Student: What is the target?

Tutor: Acyl-CoA-binding protein from Sauria, a small carrier of fatty acyl-CoA esters. The site spans helical surfaces and a connecting loop.

Student: The binder is a nanobody, numbered sequentially along the chain, as is the target.

Target sequence: MSEAAFQKAAEEVKQLKSQPTDQEMLQVYSHYKQATVGDVNTGMSKEDAMKAYIAKVEELKGKYGI

Starting nanobody: QVQLQESGGGLVQPGGSLRLSCAASGSVFIFYDVGWYRQAPGKQREQVATIDPAGETDYADSVKGRFTISRDNAKNTVYLQMNSLKPEDTAVYYCNAGLAMSDDPEDNSWGQGTQVTVSS

Folding the sequences together gives this model.
Amino acid sequence: MSEAAFQKAAEEVKQLKSQPTDQEMLQVYSHYKQATVGDVNTGMSKEDAMKAYIAKVEELKGKYGI
Amino acid sequence: QVQLQESGGGLVQPGGSLRLSCAASGSVFIFYDVGWYRQAPGKQREQVATIDPAGETDYADSVKGRFTISRDNAKNTVYLQMNSLKPEDTAVYYCNAGLAMSDDPEDNSWGQGTQVTVSS
Repeated sequence: MSEAAFQKAAEEVKQLKSQPTDQEMLQVYSHYKQATVGDVNTGMSKEDAMKAYIAKVEELKGKYGI
Repeated sequence: QVQLQESGGGLVQPGGSLRLSCAASGSVFIFYDVGWYRQAPGKQREQVATIDPAGETDYADSVKGRFTISRDNAKNTVYLQMNSLKPEDTAVYYCNAGLAMSDDPEDNSWGQGTQVTVSS
């Protein structure tokens, strides 16, 4: 995953038109942490975590608008 | 960029309590790291307590057991409950919020500060 795609997803989170639920936030945030801090007790690679983070942000864009 | 407004400061006797509030404007506050910082005259600003989007907290040793940070995402507000206050807690308290998923310093905001005075 490129740095540009990762940064775009972070920008799009800022642009959501309404606030996601706590559960949706935790899904995004946990994948982000796995992708940036490195794996703590997950076994998921940085690349897979980045894909999951980006995919979850895309889901929220569809649900809440940007 | 969020805008922050602190409230709840004031004058209190030693042993007393205050609850500070940091109310945020702007969307998606739920994704922000939030912290309380304080600065006494002639001293550097110091971290008091922080809370991340998952609710994980961290406290300065000087306030552990006396202060509690919490957040209410439905109200876009973070609180600092301050119990057993001491004269050395006298300071201006500042709220800081930064987008947890960004390293951009422009995604970080400070409030104006609220004065807490603990006098014997």

Tutor: All the structures and binding effects here come from computation, not measurement. Substitutions are always in the binder.

Student: Take Ile30→Pro, Phe31→Trp and Asp52→His. In CDR1, Ile30 lies along the target's Gln19, Pro20, Asp22 and Met25, and Phe31 against its Val13, Pro20, Met25 and Val28. In CDR2, Asp52 hydrogen-bonds to the target's Tyr29. Would binding be expected to suffer?

Tutor: Yes, predicted binding suffers, and no reliable pose emerges. Proline may strain the loop, but the three effects can't be separated.

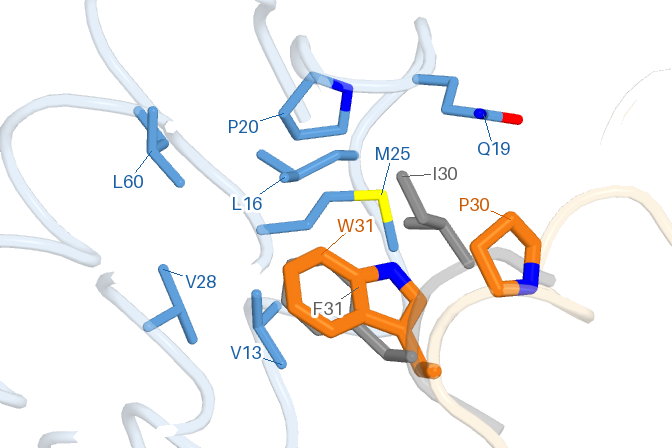
Phe31→Trp and Ile30→Pro near the target's Val13, Gln19, Pro20 and Met25, with old side chains gray, new ones orange and target residues blue. Throughout, dashed lines are the polar contacts of just the one model drawn; the text goes by what most predictions agree on, which may be fewer bonds.

Student: Consider Asp52→Gly with Ser102→Asp and Asp107→Leu in CDR3. Asp52 bonds to the target's Tyr29, Ser102 grazes its Tyr32, and Asp107 forms a salt bridge with its Lys14. Is this mutant predicted to bind more tightly than the current lead?

Tutor: No, predicted binding is far weaker, with no dependable pose. Giving up both a hydrogen-bonding side chain and a charge pair may be costly.

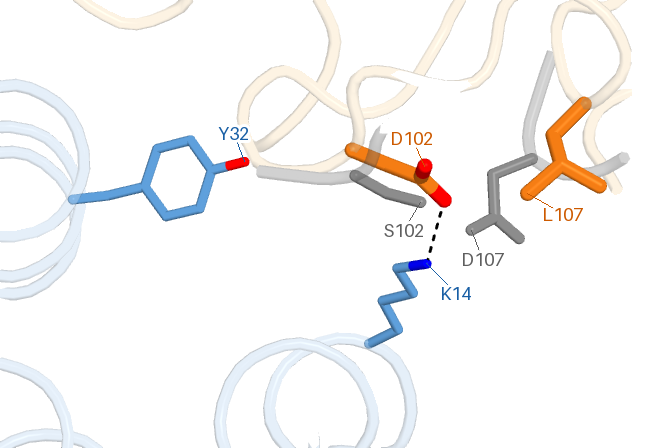
Ser102→Asp and Asp107→Leu with the target's Lys14 and Tyr32.

Student: Would I regret ordering Ile30→Phe, Phe31→Leu and Ser102→Arg? Ile30 and Phe31 share the target's Pro20 and Met25, while Ser102 skims its Tyr32.

Tutor: Probably; predicted binding gets much worse, and placement is uncertain. CDR1 stays hydrophobic, so shape may matter, though the arginine could also be responsible.

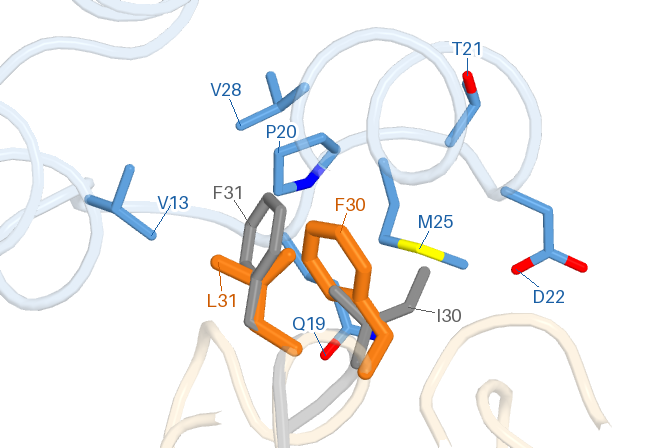
Ile30→Phe and Phe31→Leu, laid onto the earlier design's pose, near the target's Val13, Pro20 and Met25.

Student: Asp52 bonds to the target's Tyr29, and Met101 nestles among its Val13, Val28, Tyr29 and Tyr32. Would Asp52→Ala with Met101→Phe hurt predicted binding?

Tutor: Yes, badly, in the prediction, and the pose is unresolved. Alanine can't make the side-chain bond, and a rigid ring may not fit where methionine bends.

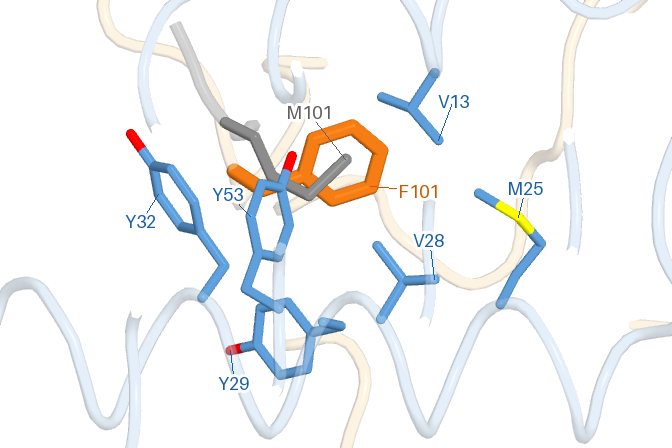
Met101→Phe among the target's Val28, Tyr29, Tyr32 and Tyr53.

Student: Is the mutant with Phe31→Gly and Asp33→Trp predicted to bind more tightly? Phe31 covers the hydrophobic patch around the target's Val13 and Met25, and Asp33 brushes its Tyr29.

Tutor: No, computed binding is weaker, without a trustworthy pose. Glycine presumably leaves the patch bare, and a ring added elsewhere need not compensate.

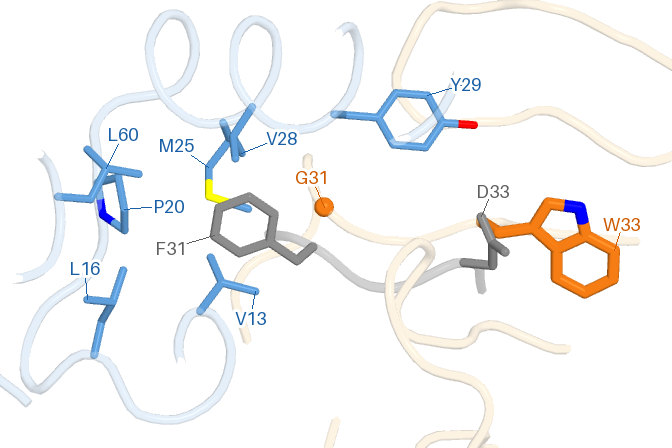
Phe31→Gly and Asp33→Trp near the target's Val13, Met25 and Tyr29.

Student: Would I regret Phe31→Tyr, Leu99→Met and Ala100→Arg? Phe31 occupies that patch, Leu99 leans on the target's Lys14, and Ala100 on its Tyr29.

Tutor: Probably; predicted binding falls sharply, and no clear pose appears. A buried hydroxyl or a bulky arginine could be to blame.

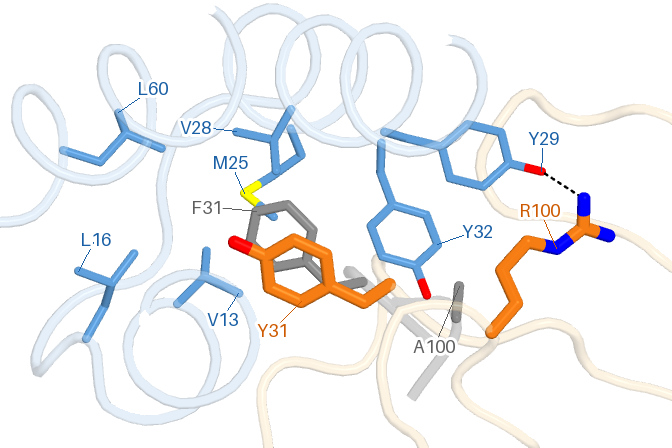
Phe31→Tyr and Ala100→Arg near the target's Val13, Met25 and Tyr29.

Student: Take Val28→Ile, Phe31→Trp and Leu99→Tyr. The binder's Val28 touches the target's Lys14 and Leu16, Phe31 covers the patch, and Leu99 meets the target's Lys14. Would binding be expected to suffer?

Tutor: No, predicted binding actually improves, making this the current lead. Ile28 touches the target's Leu16 and Gln19. Trp31 still covers the patch and hydrogen-bonds to the target's Val13 backbone. Tyr99 lies against the target's Ala10, Val13 and Lys14, bonding to the Ala10 backbone. Rings that both bury surface and donate a hydrogen bond plausibly outweigh what is lost: backbone bonds from Phe29 and Ile30 to the target's Gln19, and Ala100's contact with its Tyr29. Credit is shared, though Trp31 alone seems unlikely to explain its earlier setback.

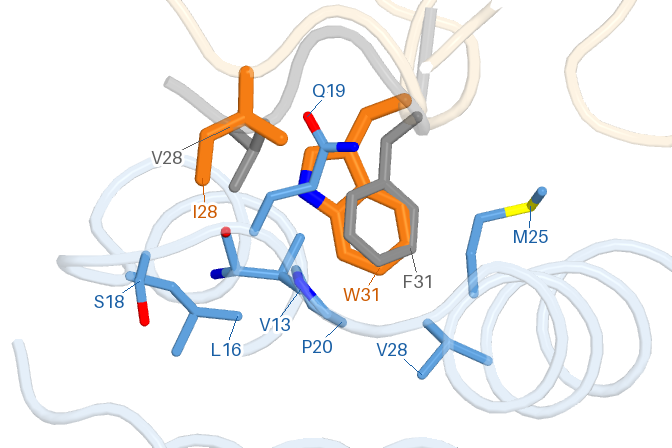
Phe31→Trp and Val28→Ile with the target's Val13, Leu16, Gln19 and Met25.

Student: With Asp52→Glu, Ala54→Ile and Met101→Ile, is the nanobody predicted to bind more tightly than that? Asp52 and Ala54 meet the target's Tyr29. Met101 now contacts its Val28, Tyr29, Tyr32 and Tyr53, with a backbone bond to Tyr32.

Tutor: No, predicted binding is far weaker, and the pose is unsettled. Longer or branched side chains may crowd the target's Tyr29.

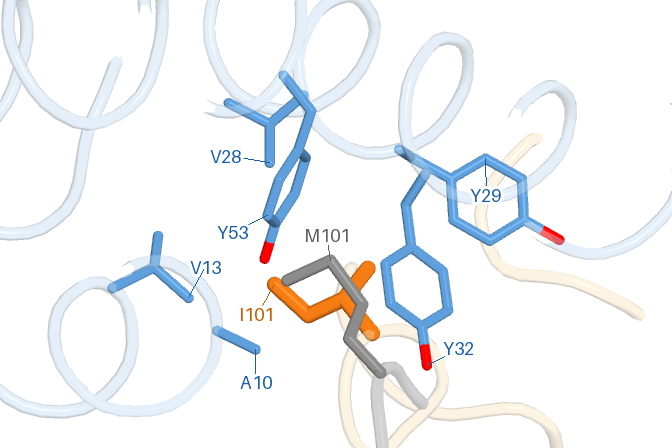
Met101→Ile near the target's Val28, Tyr29, Tyr32 and Tyr53.

Student: Would I regret Ile28→Thr, Pro53→Lys and Tyr99→Phe? Ile28 touches the target's Leu16 and Gln19, Pro53 its Met25 and Tyr29, and Tyr99 bonds to its Ala10.

Tutor: Probably; computed binding gets much worse, with no credible pose. Phenylalanine lacks the bonding hydroxyl, and lysine brings charge to a hydrophobic contact. Either might contribute.

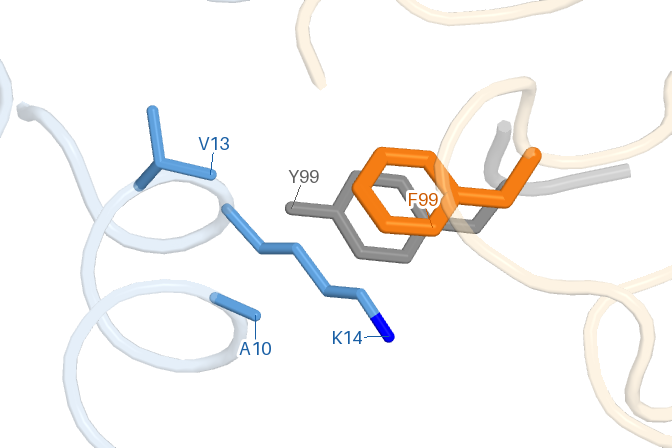
Tyr99→Phe beside the target's Ala10, Val13 and Lys14.

Student: The binder's Phe29 only grazes the target's Gln19, and Asp33 its Tyr29. Would Phe29→Glu with Asp33→Glu hurt computed binding?

Tutor: Yes, predicted binding suffers greatly. Glu29 still grazes the target's Gln19, and Glu33 has no lasting contact. The binder's Glu56 gains a salt bridge to the target's Lys33, but Ile28 loses the target's Leu16, Ile30 its Pro20, and Trp31 the bond to its Val13. Perhaps Phe29 supports CDR1's shape.

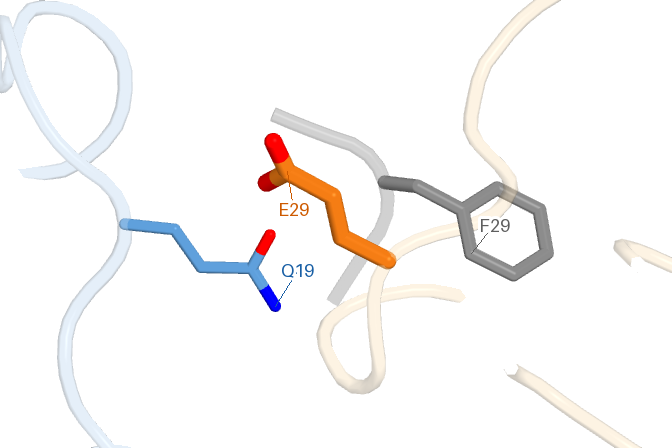
Phe29→Glu beside the target's Gln19.

Student: Is the mutant with Ile30→Val, Tyr32→Phe and Asp33→Asn predicted to bind more tightly? Ile30 touches the target's Gln19, Pro20 and Met25. The binder's Tyr32 brushes the target's Lys14, and Asp33 its Tyr29.

Tutor: No, predicted binding is essentially unchanged, so the current lead stays. Val30 keeps the target's Gln19 and Met25 but not Pro20, Phe32 has no persistent contact, and Asn33 still brushes the target's Tyr29. Ala100 regains that tyrosine while Asp107 loses its salt bridge, so small effects may cancel.

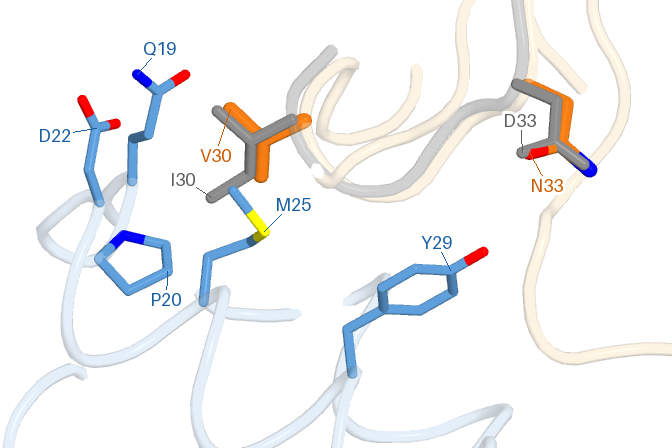
Ile30→Val and Asp33→Asn near the target's Gln19, Pro20, Met25 and Tyr29.

Student: Would I regret Ile28→Thr, Pro53→Leu and Met101→Tyr? Ile28 meets the target's Leu16 and Gln19, while Pro53 and Met101 both press against its Tyr29.

Tutor: Probably; predicted binding drops steeply, leaving the pose in doubt. As with phenylalanine, a ring at 101 may fit poorly, though the other substitutions confound that.

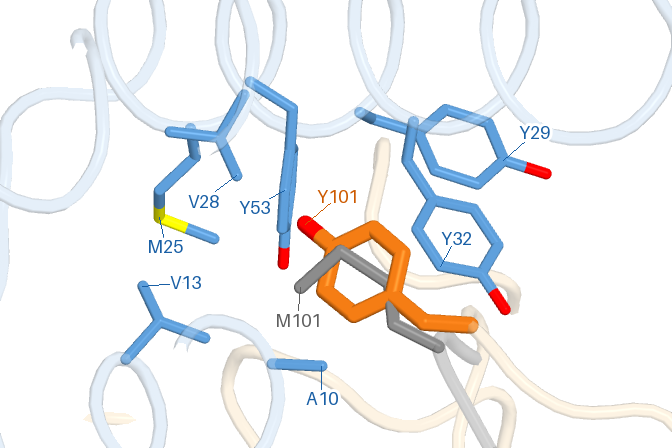
Met101→Tyr among the target's Val28, Tyr29, Tyr32 and Tyr53.

Student: Would Ile30→Trp, Asp33→Glu and Pro53→Gly be expected to hurt binding? Ile30 lines the target's Gln19, Pro20 and Met25, Asp33 skims its Tyr29, and Pro53 touches its Met25 and Tyr29.

Tutor: Yes, severely, by the prediction, and no firm pose results. Tryptophan may be too large there, and glycine may loosen CDR2.

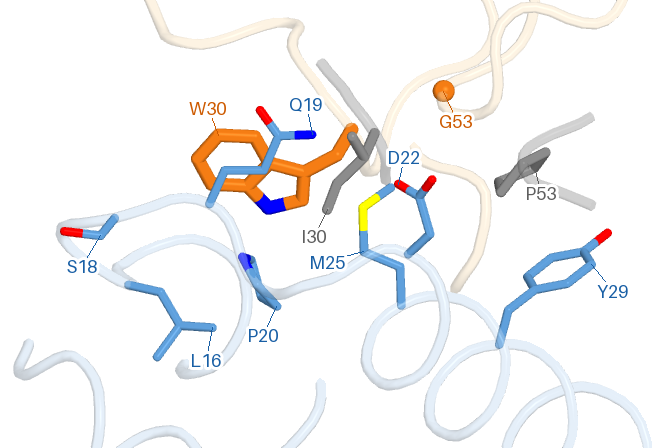
Ile30→Trp and Pro53→Gly near the target's Gln19, Pro20, Met25 and Tyr29.

Student: With Pro53→Gln and Ala100→Ile, is the nanobody predicted to bind more tightly? Pro53 rests against the target's Met25 and Tyr29, and Ala100 lightly touches its Tyr29 and Tyr32.

Tutor: No, computed binding is far weaker, and placement is unreliable. Both add bulk beside the target's Tyr29, where room may be scarce.

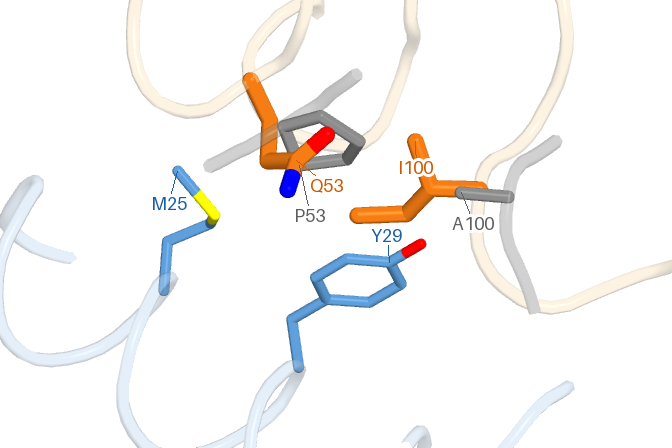
Pro53→Gln and Ala100→Ile with the target's Met25 and Tyr29.

Student: Would I regret Ile28→Asn, Tyr99→Glu and Ser102→Arg? Ile28 touches the target's Leu16 and Gln19, Tyr99 its Ala10, Val13 and Lys14, and Ser102 grazes its Tyr32.

Tutor: Probably; predicted binding gets worse. The target's Lys14 gains a backbone hydrogen bond from Asn28, a salt bridge from Glu99, and contact with Trp31. Arg102 only skims the target. But Trp31 loses the target's Pro20, Pro53 its Met25, and Met101 its Val28. Exposed polar bonds apparently don't repay lost hydrophobic contact.

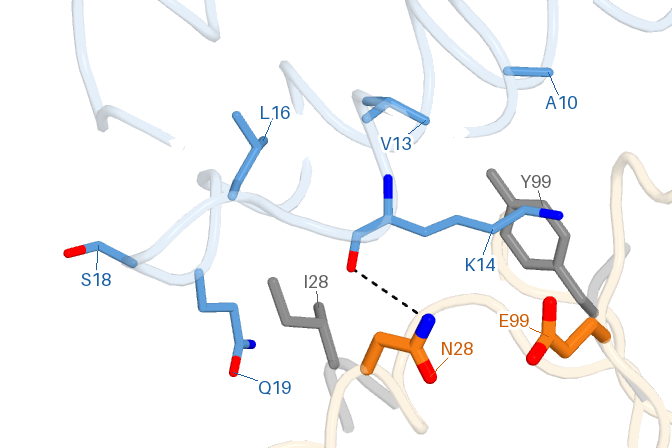
Ile28→Asn and Tyr99→Glu near the target's Ala10, Lys14 and Leu16.

Student: Trp31 and Tyr99 bond to the backbone of the target's Val13 and Ala10, respectively, and cover the surface nearby. Would Trp31→His with Tyr99→Gln hurt modelled binding?

Tutor: Yes, predicted binding suffers heavily, with no convincing pose. Both replacements can donate hydrogen bonds, which suggests that reach and hydrophobic surface also matter.

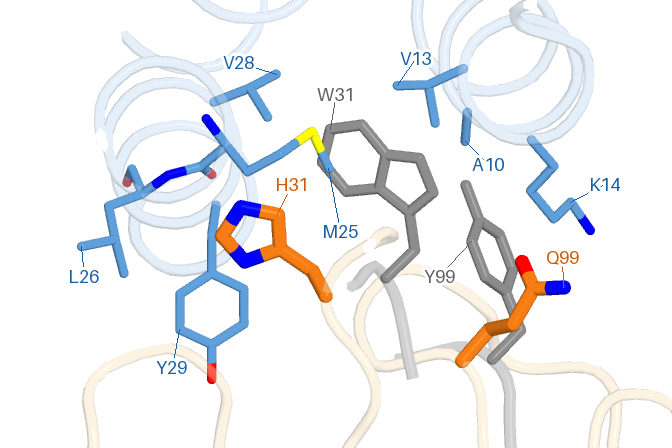
Trp31→His and Tyr99→Gln near the target's Ala10, Val13, Lys14 and Met25.

Student: Is the mutant with Ser27→Phe, Ile30→Val and Tyr32→Phe predicted to bind more tightly? Ser27 has no regular target contact, Ile30 touches the target's Gln19, Pro20 and Met25, and the binder's Tyr32 grazes the target's Lys14.

Tutor: Yes, it is predicted to bind more tightly and becomes the current lead. Val30 and Phe32 keep those contacts, and Phe27 makes no stable one. Phe29 regains its backbone bond to the target's Gln19, and Asp107 no longer sits near the target's like-charged Glu11. The substitutions at 30 and 32 were neutral alongside Asn33, so Phe27 may help indirectly, perhaps by shaping CDR1.

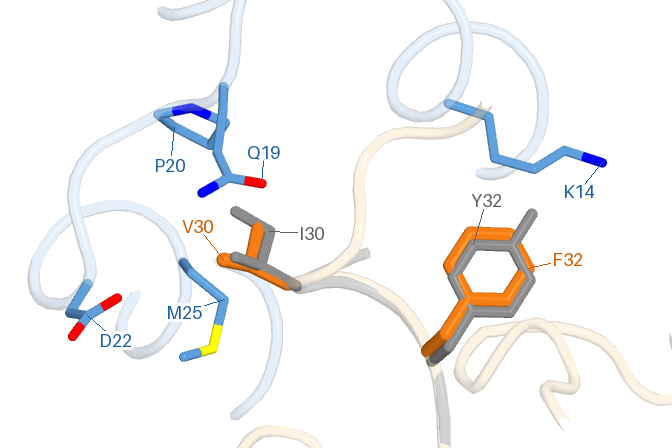
Ile30→Val and Tyr32→Phe near the target's Lys14, Gln19, Pro20 and Met25.

Student: Would I regret Val30→Asn with Asp107→Thr? Val30 touches the target's Gln19, Pro20 and Met25, while Asp107 now only brushes its Lys14.

Tutor: Probably; predicted binding gets much worse. Asn30 retains only the target's Met25, and Thr107 has no lasting contact. Ala100 regains the target's Tyr29, but Ile28 loses the target's Gln19, and Phe29 and Trp31 lose their hydrogen bonds to the target. A polar residue at 30 may unseat CDR1.

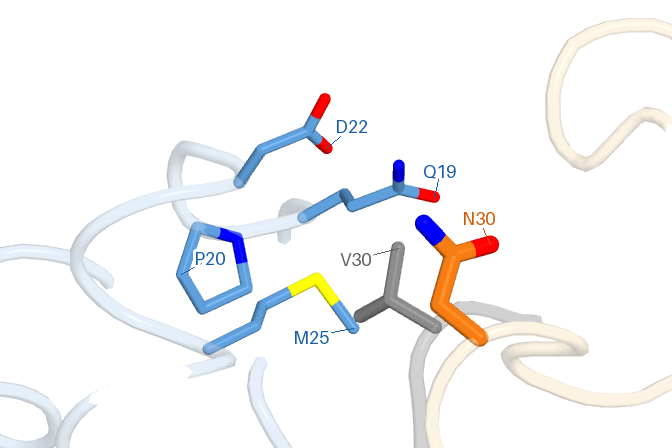
Val30→Asn near the target's Gln19, Pro20 and Met25.

Student: Asp33 grazes the target's Tyr29, and Val34 has no consistent target contact. Would Asp33→Asn with Val34→Leu be expected to hurt binding?

Tutor: No, predicted binding actually improves, and this becomes the current lead. Asn33 still grazes that tyrosine and Leu34 stays out of the interface, so the contacts don't explain the gain.

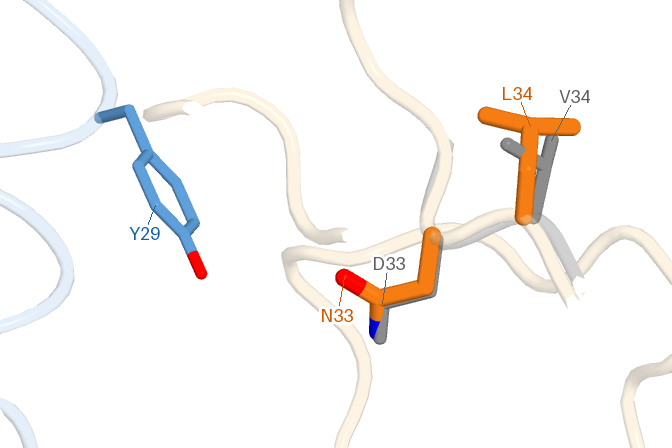
Asp33→Asn and Val34→Leu with the target's Tyr29.

Student: Which design is best overall?

Tutor: That last one, which has a confidently modelled interface and is predicted to bind far better than the start. It carries Ser27→Phe, Val28→Ile, Ile30→Val, Phe31→Trp, Tyr32→Phe, Asp33→Asn, Val34→Leu and Leu99→Tyr.

Final nanobody: QVQLQESGGGLVQPGGSLRLSCAASGFIFVWFNLGWYRQAPGKQREQVATIDPAGETDYADSVKGRFTISRDNAKNTVYLQMNSLKPEDTAVYYCNAGYAMSDDPEDNSWGQGTQVTVSS

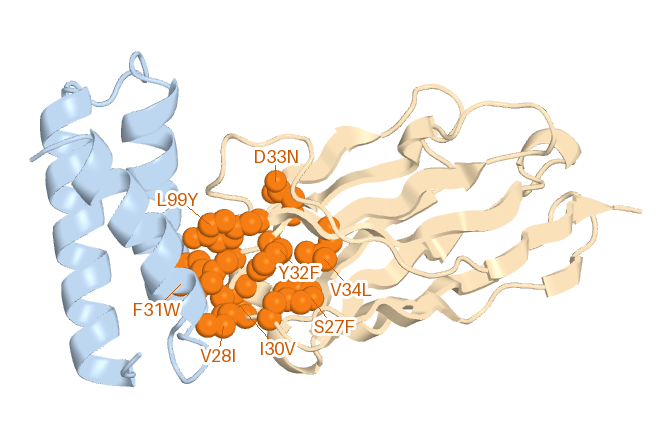
The whole final complex, with the target pale blue, the binder pale orange and side chains differing from the start as orange spheres.

Student: So what does this target want from a binder?

Tutor: The predictions favor large aromatics that also hydrogen-bond to its backbone: Trp31 over the target's Val13, Pro20, Met25, Val28 and Leu60, and Tyr99 at its Ala10 and Lys14. They favor aliphatic residues at binder positions 28 and 30 along the target's loop, where the backbones of Phe29, Val30 and framework Asn73 bond to its Gln19. Asn73 also bonds to the target's Asp22.

Around the target's Tyr29, they favor compact Asp52, Pro53, Ala54 and Ala100, with flexible Met101 reaching its Val28, Tyr32 and Tyr53. Every mutant altering those binder positions has weaker predicted binding, though always with other substitutions present.

They argue against adding bulk around that tyrosine, shrinking the rings at 31 and 99, putting polar residues at 28 to 30, or trading hydrophobic contact for exposed salt bridges.